# Mutations in a minibinder against a bacterial nucleotidyl transferase domain protein

The starting design was a helical minibinder of 92 residues, set against a bacterial polymerase nucleotidyl transferase domain-containing protein. All structures and binding outcomes described here were computed, not measured.

Target sequence: MAIFPFDTKRLIEICRQNDVSMIGVFGSVVRGEAVEQSDIDFLVEFAKRKSLLALVKLERELSAALGRKVDVVTEAAISPYLREGILNELQVIYEAR

Starting design: SEEEELERYRREAEEYAEEGAGELSDDDPDIREAAERLLEKLLKYNGGFESPEERAAYIARQLLEYAENAEDPADRFIAARAALRNFDRYEQ

Computed backbone of the complex, before any changes:
Amino acid sequence: MAIFPFDTKRLIEICRQNDVSMIGVFGSVVRGEAVEQSDIDFLVEFAKRKSLLALVKLERELSAALGRKVDVVTEAAISPYLREGILNELQVIYEAR
Amino acid sequence: SEEEELERYRREAEEYAEEGAGELSDDDPDIREAAERLLEKLLKYNGGFESPEERAAYIARQLLEYAENAEDPADRFIAARAALRNFDRYEQ
């Protein structure tokens, strides 16, 4: 099991409560470049459409639970130039079903 | 051209923002935060373009597609406000 610098049980619980069908981490955390206060980059998929206000609320909930700032993005928000690299380094934490 | 695309996108963003302005406002701190966060994330995760013009046009297109497909008026307004912020940054 991958070791992350944050509490994955709490993260998974929040994801289940917010219609998240998949959440993975990428970026400096995965590449071993993160420092103690680095933001955590999450890629998410939702089981149903979510409002932008709900997305900001999810970021706030995750940040509060993990004690660090988080960025939550969907694949559509990632440029075609960066998408393959991000998907190749993605470490899935939770996937519904 | 990219200049013609950016001008078209600006007009569309203004129209969406005007449609929502009667009931929604960028002065609402939740609306303002959502628009700022949306643009910040798009700027962070949309690099690799050969020119600033290509990047600005791509981000504008993504935001306007989001606004067009949004069924929630708040999402449409937020995406439009993010697009207007994108144009302001590009032109400065």

Binder helix 2 supplied most of the interface. Its Asp30 and Glu33 paired with target Arg60, while Arg37, Lys41 and Lys44 met an acidic patch formed by target Asp41, Glu59 and Asp71. Binder Tyr45 lay against target Phe26, Val73 and Ile78, and the following loop ran past target Ser79 and Tyr81. Binder Leu38, Tyr66, Asp75 and Ile78 gathered around target Leu52.

## Leucine in place of Ala34

Leucine in place of Ala34, in helix 2, ranked far worse than the starting design. Alanine had just grazed target Leu53 and Val56, and the mutant could not be placed reliably. The space probably could not accommodate a larger side chain.

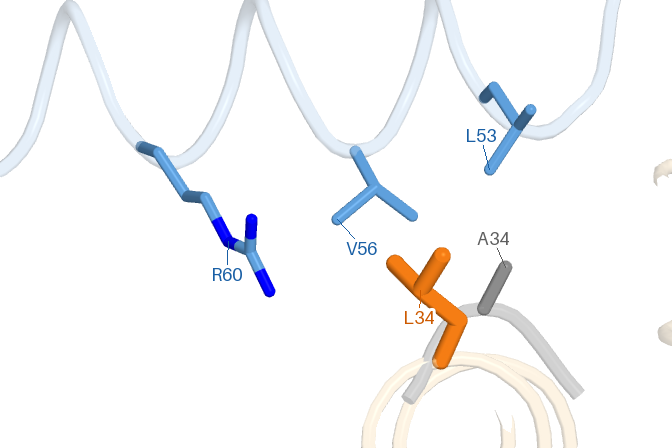
Leucine (orange) in place of Ala34 (gray), with target Leu53, Val56 and Arg60 in blue. The close-ups each come from a single predicted structure, whose polar contacts are dashed; the discussion ignores those that don't recur across predictions.

## Leucine in place of Lys44, phenylalanine in place of Tyr45

This pair of helix 2 mutations was predicted to destabilize the complex. Leucine gave up lysine's salt bridges to target Asp41 and Asp71. Phenylalanine kept the ring's packing but lost the hydrogen bond to target Asp41. Either polar loss could have contributed.

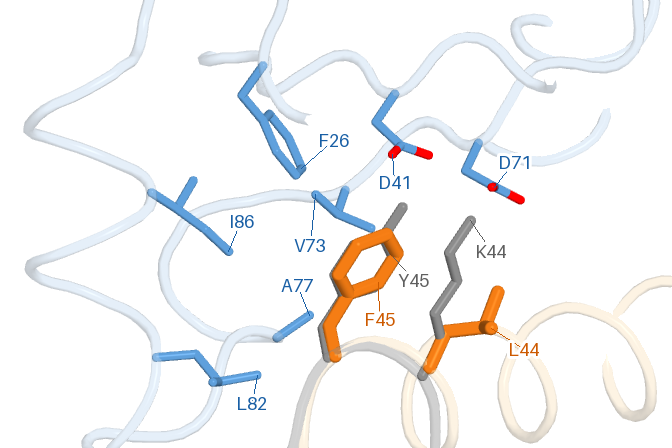
Leucine in place of Lys44 and phenylalanine in place of Tyr45, near target Phe26, Asp41 and Asp71.

## Glutamine in place of Arg61

Glutamine in place of Arg61 left the ranking about the same and was not kept. Neither side chain made a lasting contact with the target from this helix 3 position.

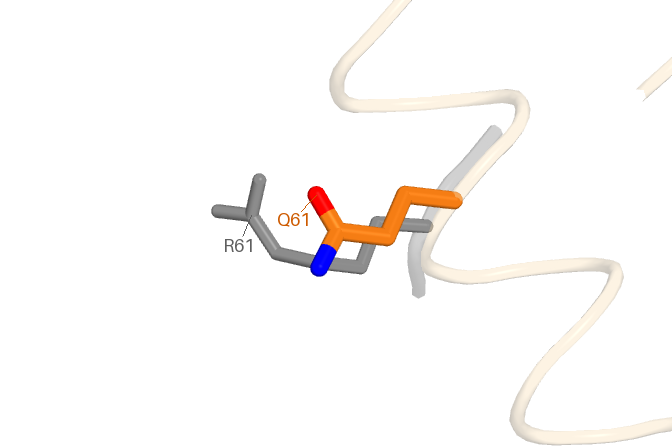
Glutamine in place of Arg61, with no target residue near enough to show.

## Arginine in place of Lys44, alanine in place of Tyr66

Together, these mutations were expected to reduce affinity. Arginine preserved the salt bridges to target Asp41 and Asp71, whereas alanine in helix 3 no longer reached target Leu52. That lost packing was a plausible cause, although neither mutation was tried alone.

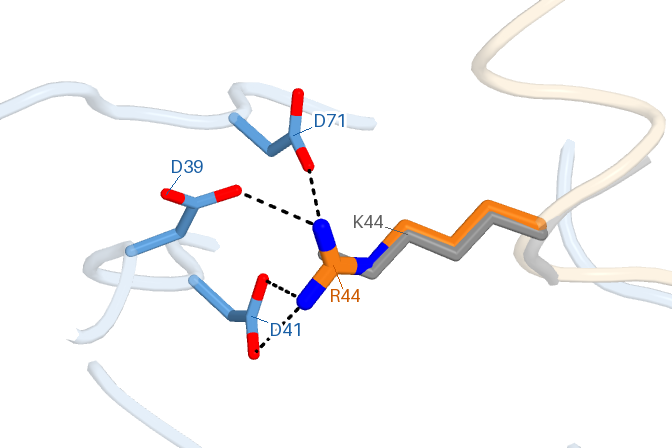
Arginine in place of Lys44, beside target Asp39, Asp41 and Asp71.

## Glutamate in place of Asp30, glycine in place of Asp75

This candidate ranked far worse and yielded no dependable model of the complex. Asp30 had paired with target Arg60. Asp75, in helix 4, had rested on target Ser51 and Leu52 and hydrogen-bonded to the Leu52 backbone. Glutamate retains the charge while glycine removes the side chain, making glycine the likelier culprit.

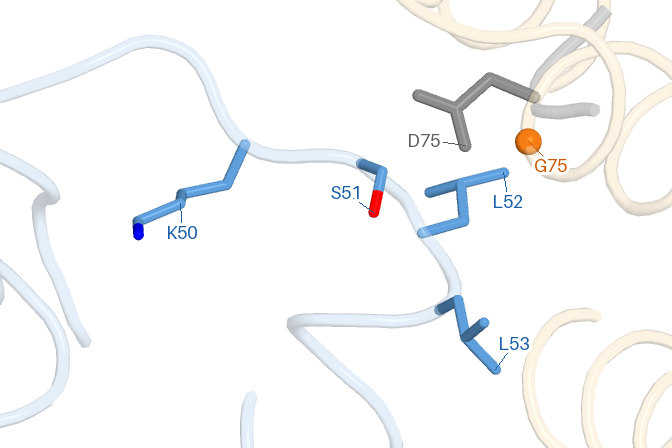
Glycine in place of Asp75, beside target Ser51, Leu52 and Leu53.

## Arginine in place of Tyr45, methionine in place of Ile78

These binder mutations were predicted to destabilize the complex severely, leaving its arrangement uncertain. Arginine brought a charge to where tyrosine had met largely nonpolar target residues. Methionine replaced a branched helix 4 side chain that had fitted against target Leu52 and Leu53. Their effects could not be separated.

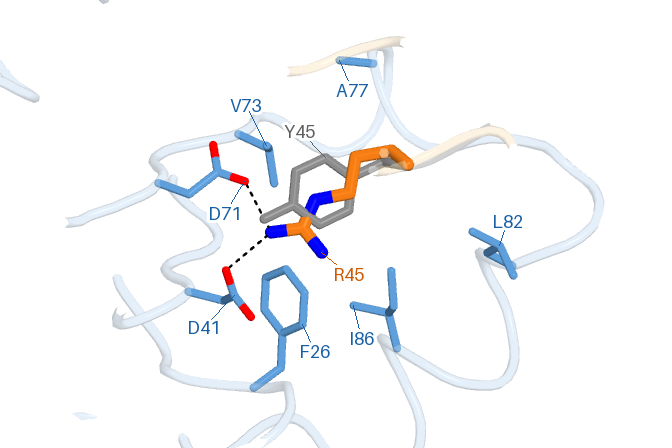
Arginine in place of Tyr45, among target Phe26, Asp41 and Val73.

## Phenylalanine in place of Tyr45, tyrosine in place of Phe49

Exchanging these aromatics made little difference to the ranking, and the starting design remained the best design so far. Phe45 lost the hydrogen bond to target Asp41 but packed against that residue and target Asp71. Tyr49 kept the loop's contacts with target Ser79 and Tyr81, and binder Glu54 gained a hydrogen bond to the latter. The hydroxyl at position 45 appeared dispensable here.

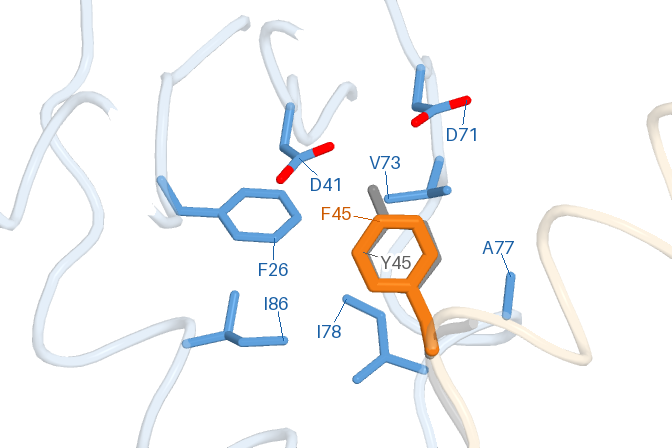
Phenylalanine in place of Tyr45, with target Phe26, Asp41, Val73 and Ile78.

## Glutamate in place of Asn69

Glutamate in place of Asn69, in helix 3, was expected to leave affinity essentially unchanged and was not carried forward. Like asparagine, it only brushed target Arg49, so the added charge produced no salt bridge.

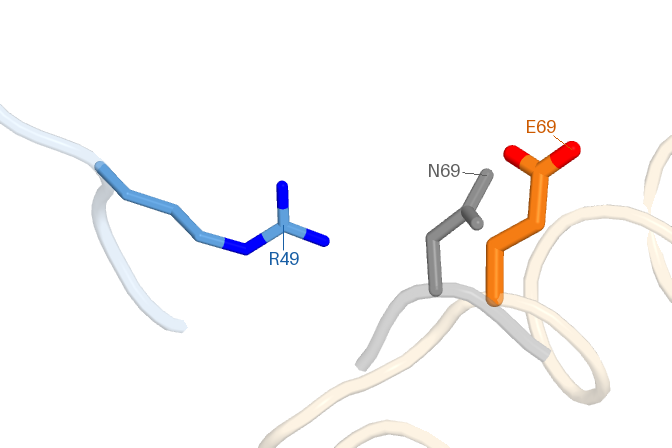
Glutamate in place of Asn69, near target Arg49.

## Glutamine in place of Asp75

On its own, glutamine in place of Asp75 ranked far worse, and no convincing bound arrangement emerged. Aspartate had bonded to the backbone of target Leu52 at the start of a helix. A short, negative side chain suits such a site, and glutamine was presumably too long or lacked the necessary charge.

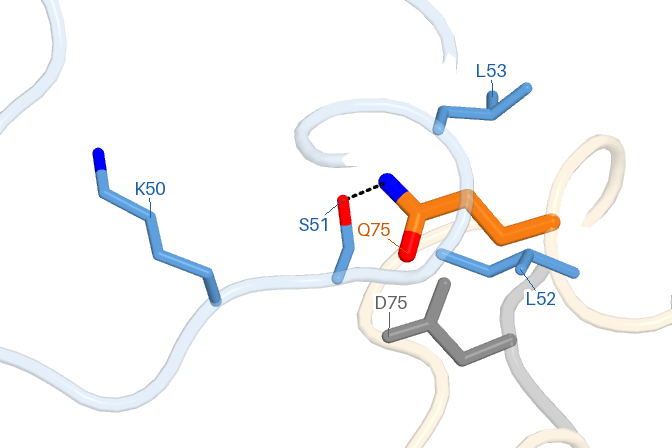
Glutamine in place of Asp75, beside target Lys50, Ser51, Leu52 and Leu53.

## Methionine in place of Lys44

Methionine in place of Lys44 was expected to reduce affinity sharply, and the binder's position became uncertain. Methionine resembles lysine in shape but cannot form salt bridges with target Asp41 and Asp71. Like the earlier leucine candidate, this suggested a need for positive charge.

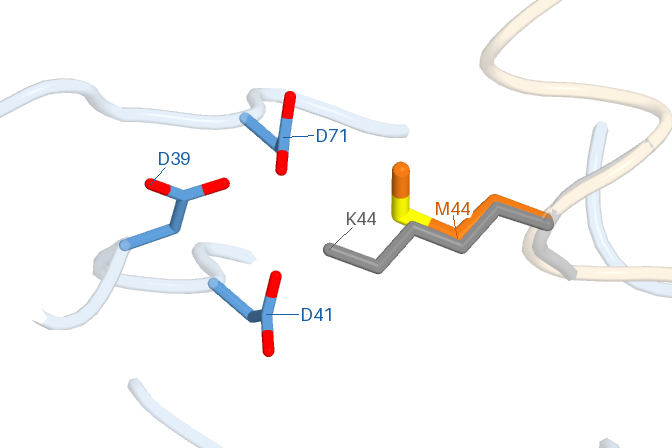
Methionine in place of Lys44, near target Asp39, Asp41 and Asp71.

## Methionine in place of Tyr45

The candidate with methionine in place of Tyr45 ranked worse. Methionine touched target Phe26 and Ile86 but lost the packing against target Val73 and Ile78 and the hydrogen bonds to target Asp41 and Ser79. Binder Asn46 also released the backbone of target Ala77, although binder Arg37 gained contact with target Val56. A flexible chain seemed a poor substitute for the ring.

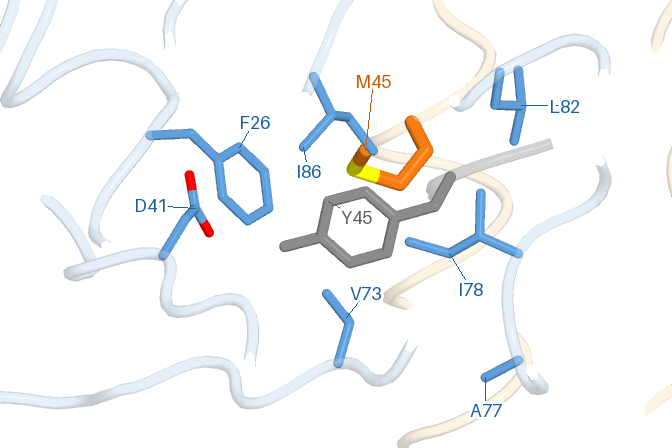
Methionine in place of Tyr45, with target Phe26, Val73, Ile78 and Ile86.

## Glutamine in place of Phe49

Glutamine in place of Phe49 was predicted to stabilize the complex, and this became the best design so far. Phenylalanine had leaned on target Ser79 and Tyr81, whereas glutamine made no persistent contact from this loop. Elsewhere, binder Arg37 settled against target Val56. The contacts did not clearly explain the gain.

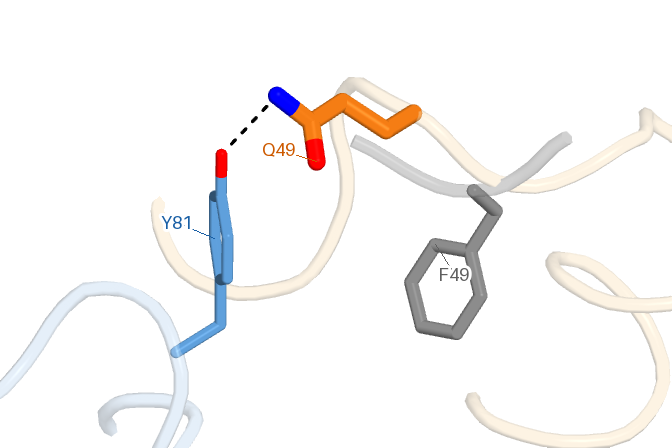
Glutamine in place of Phe49 near target Tyr81, with the old binder superimposed on the new pose.

## Arginine in place of Tyr66

Added to the Gln49 design, arginine in place of Tyr66 ranked better and was kept. The side chain left target Leu52 and lightly touched target Ala76 and Ala77, while binder Glu71 formed a salt bridge with target Arg49. The benefit may therefore have been indirect.

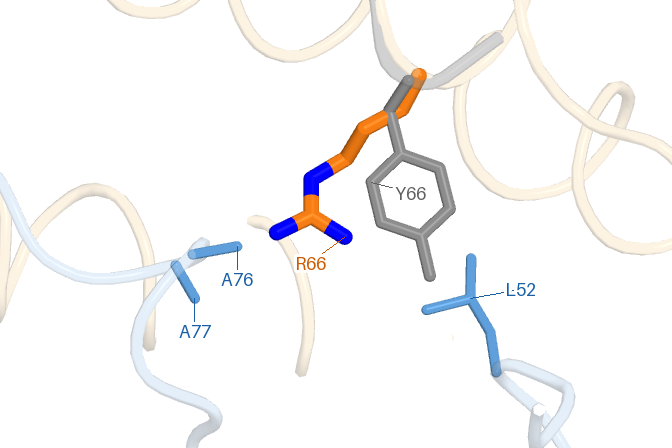
Arginine in place of Tyr66, with target Leu52, Ala76 and Ala77.

## Glutamine in place of Tyr58, methionine in place of Arg66

These helix 3 mutations were expected to reduce affinity relative to the best design so far, which carried Gln49 and Arg66. Position 58 lost its light contact with target Pro80, as did position 66 with target Ala76 and Ala77. Binder Arg37, Leu38 and Asn46 also lost contacts with target Val56, Leu52 and Ala77, respectively, suggesting a wider shift caused by either or both mutations.

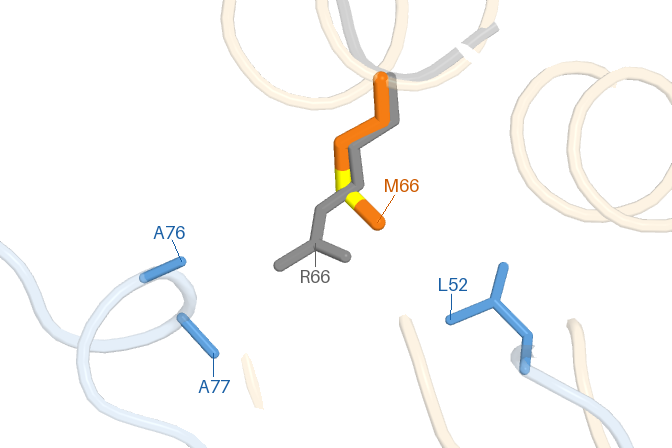
Methionine in place of Arg66, with target Leu52, Ala76 and Ala77.

## Tryptophan in place of Glu33

Tryptophan in place of Glu33, in helix 2, was predicted to destabilize the complex. The ring lay against target Val56 and Arg60, but the salt bridge to Arg60 was gone. Added bulk apparently did not make up for the lost charge pairing.

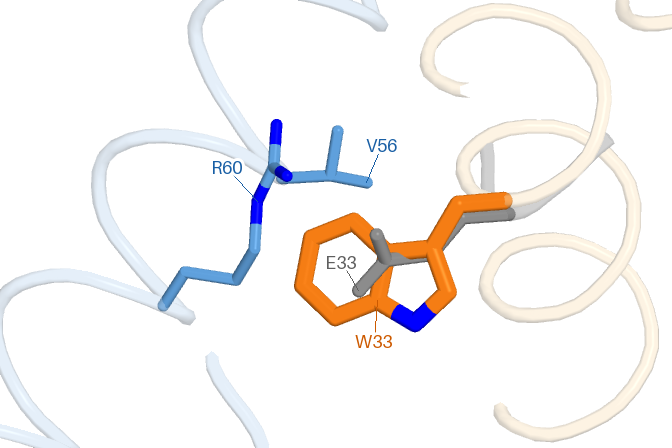
Tryptophan in place of Glu33, beside target Val56 and Arg60.

## Phenylalanine in place of Tyr45, serine in place of Asn46

This combination was expected to enhance affinity, and both mutations joined Gln49 and Arg66. Phe45 gave up contacts with target Asp41 and Asp71 but kept the nonpolar packing and added target Ile86. In the loop, Ser46 lost asparagine's hydrogen bonds to the backbone of target Ala77 and Ser79, only skimming target Ser79 and Leu82.

Meanwhile, binder Arg37 gained a hydrogen bond to the target Val70 backbone, binder Gly47 bonded to target Ser79, and binder Leu42 met target Ala77. The smaller side chains may have let helix 2 seat better, but neither could be credited alone.

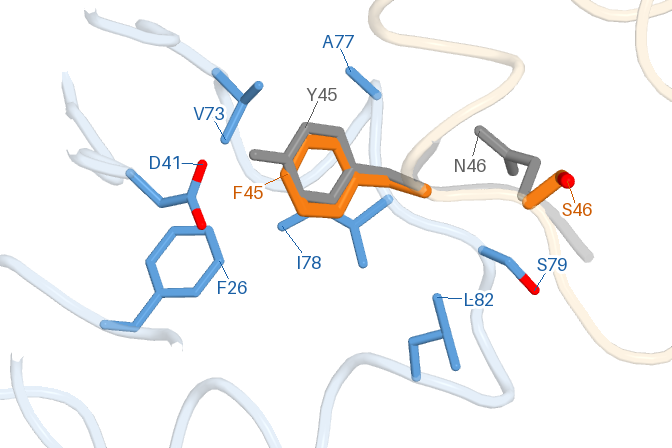
Phenylalanine in place of Tyr45 and serine in place of Asn46, with target Phe26, Val73, Ala77 and Ser79.

## Leucine in place of Phe45, methionine in place of Gly48

This candidate ranked worse than the best design so far and was dropped. Leucine kept target Val73, Ile78 and Ser79 and added Ala77, but no longer reached Phe26 or Ile86. Methionine in the loop, like glycine, hardly met target Tyr81. Binder Ser46 gained a backbone hydrogen bond to target Ser79, but binder Arg37 lost its bond to target Val70, and binder Lys41 packed less. The result fitted a preference for a ring at position 45, though methionine may have contributed.

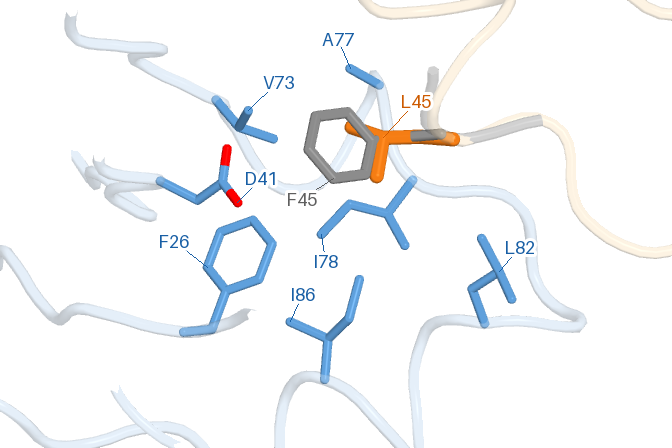
Leucine in place of Phe45, among target Phe26, Val73, Ile78 and Ile86.

## The final design

The best design overall carried phenylalanine in place of Tyr45, serine in place of Asn46, glutamine in place of Phe49 and arginine in place of Tyr66. It ranked far better than the start, and its interface was predicted with confidence.

Final sequence: SEEEELERYRREAEEYAEEGAGELSDDDPDIREAAERLLEKLLKFSGGQESPEERAAYIARQLLERAENAEDPADRFIAARAALRNFDRYEQ

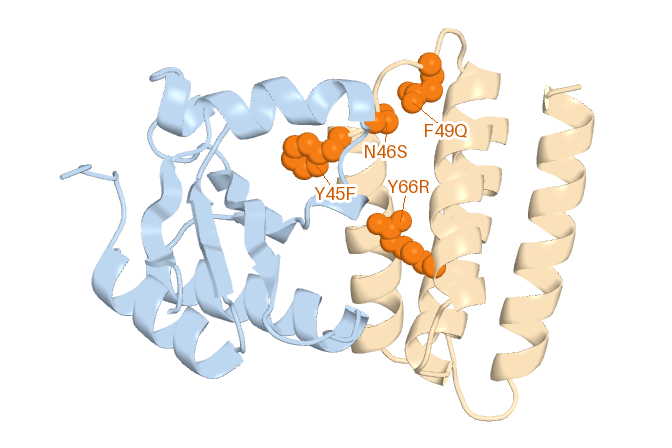
The final complex, with the target pale blue, the binder pale orange and the side chains changed from the start as orange spheres.

## What the predictions favored

The predictions favored a helix whose charges complemented the target: acidic residues at binder positions 30 and 33 facing target Arg60, and basic ones at 37, 41 and 44 facing the acidic patch. They preferred an aromatic ring at binder position 45, against target Phe26, Val73 and Ile78, with its backbone bonded to target Ser79. Around target Leu52, they favored binder Asp75, accompanied by the binder's nonpolar Leu38 and Ile78.

Gains came from glutamine at binder position 49, arginine at 66, and serine at 46 together with phenylalanine at 45, even though each surrendered direct contacts. The predictions argued against bulk at position 34, removing the charge at 33, 44 or 75, and replacing the ring at 45 with a nonaromatic side chain.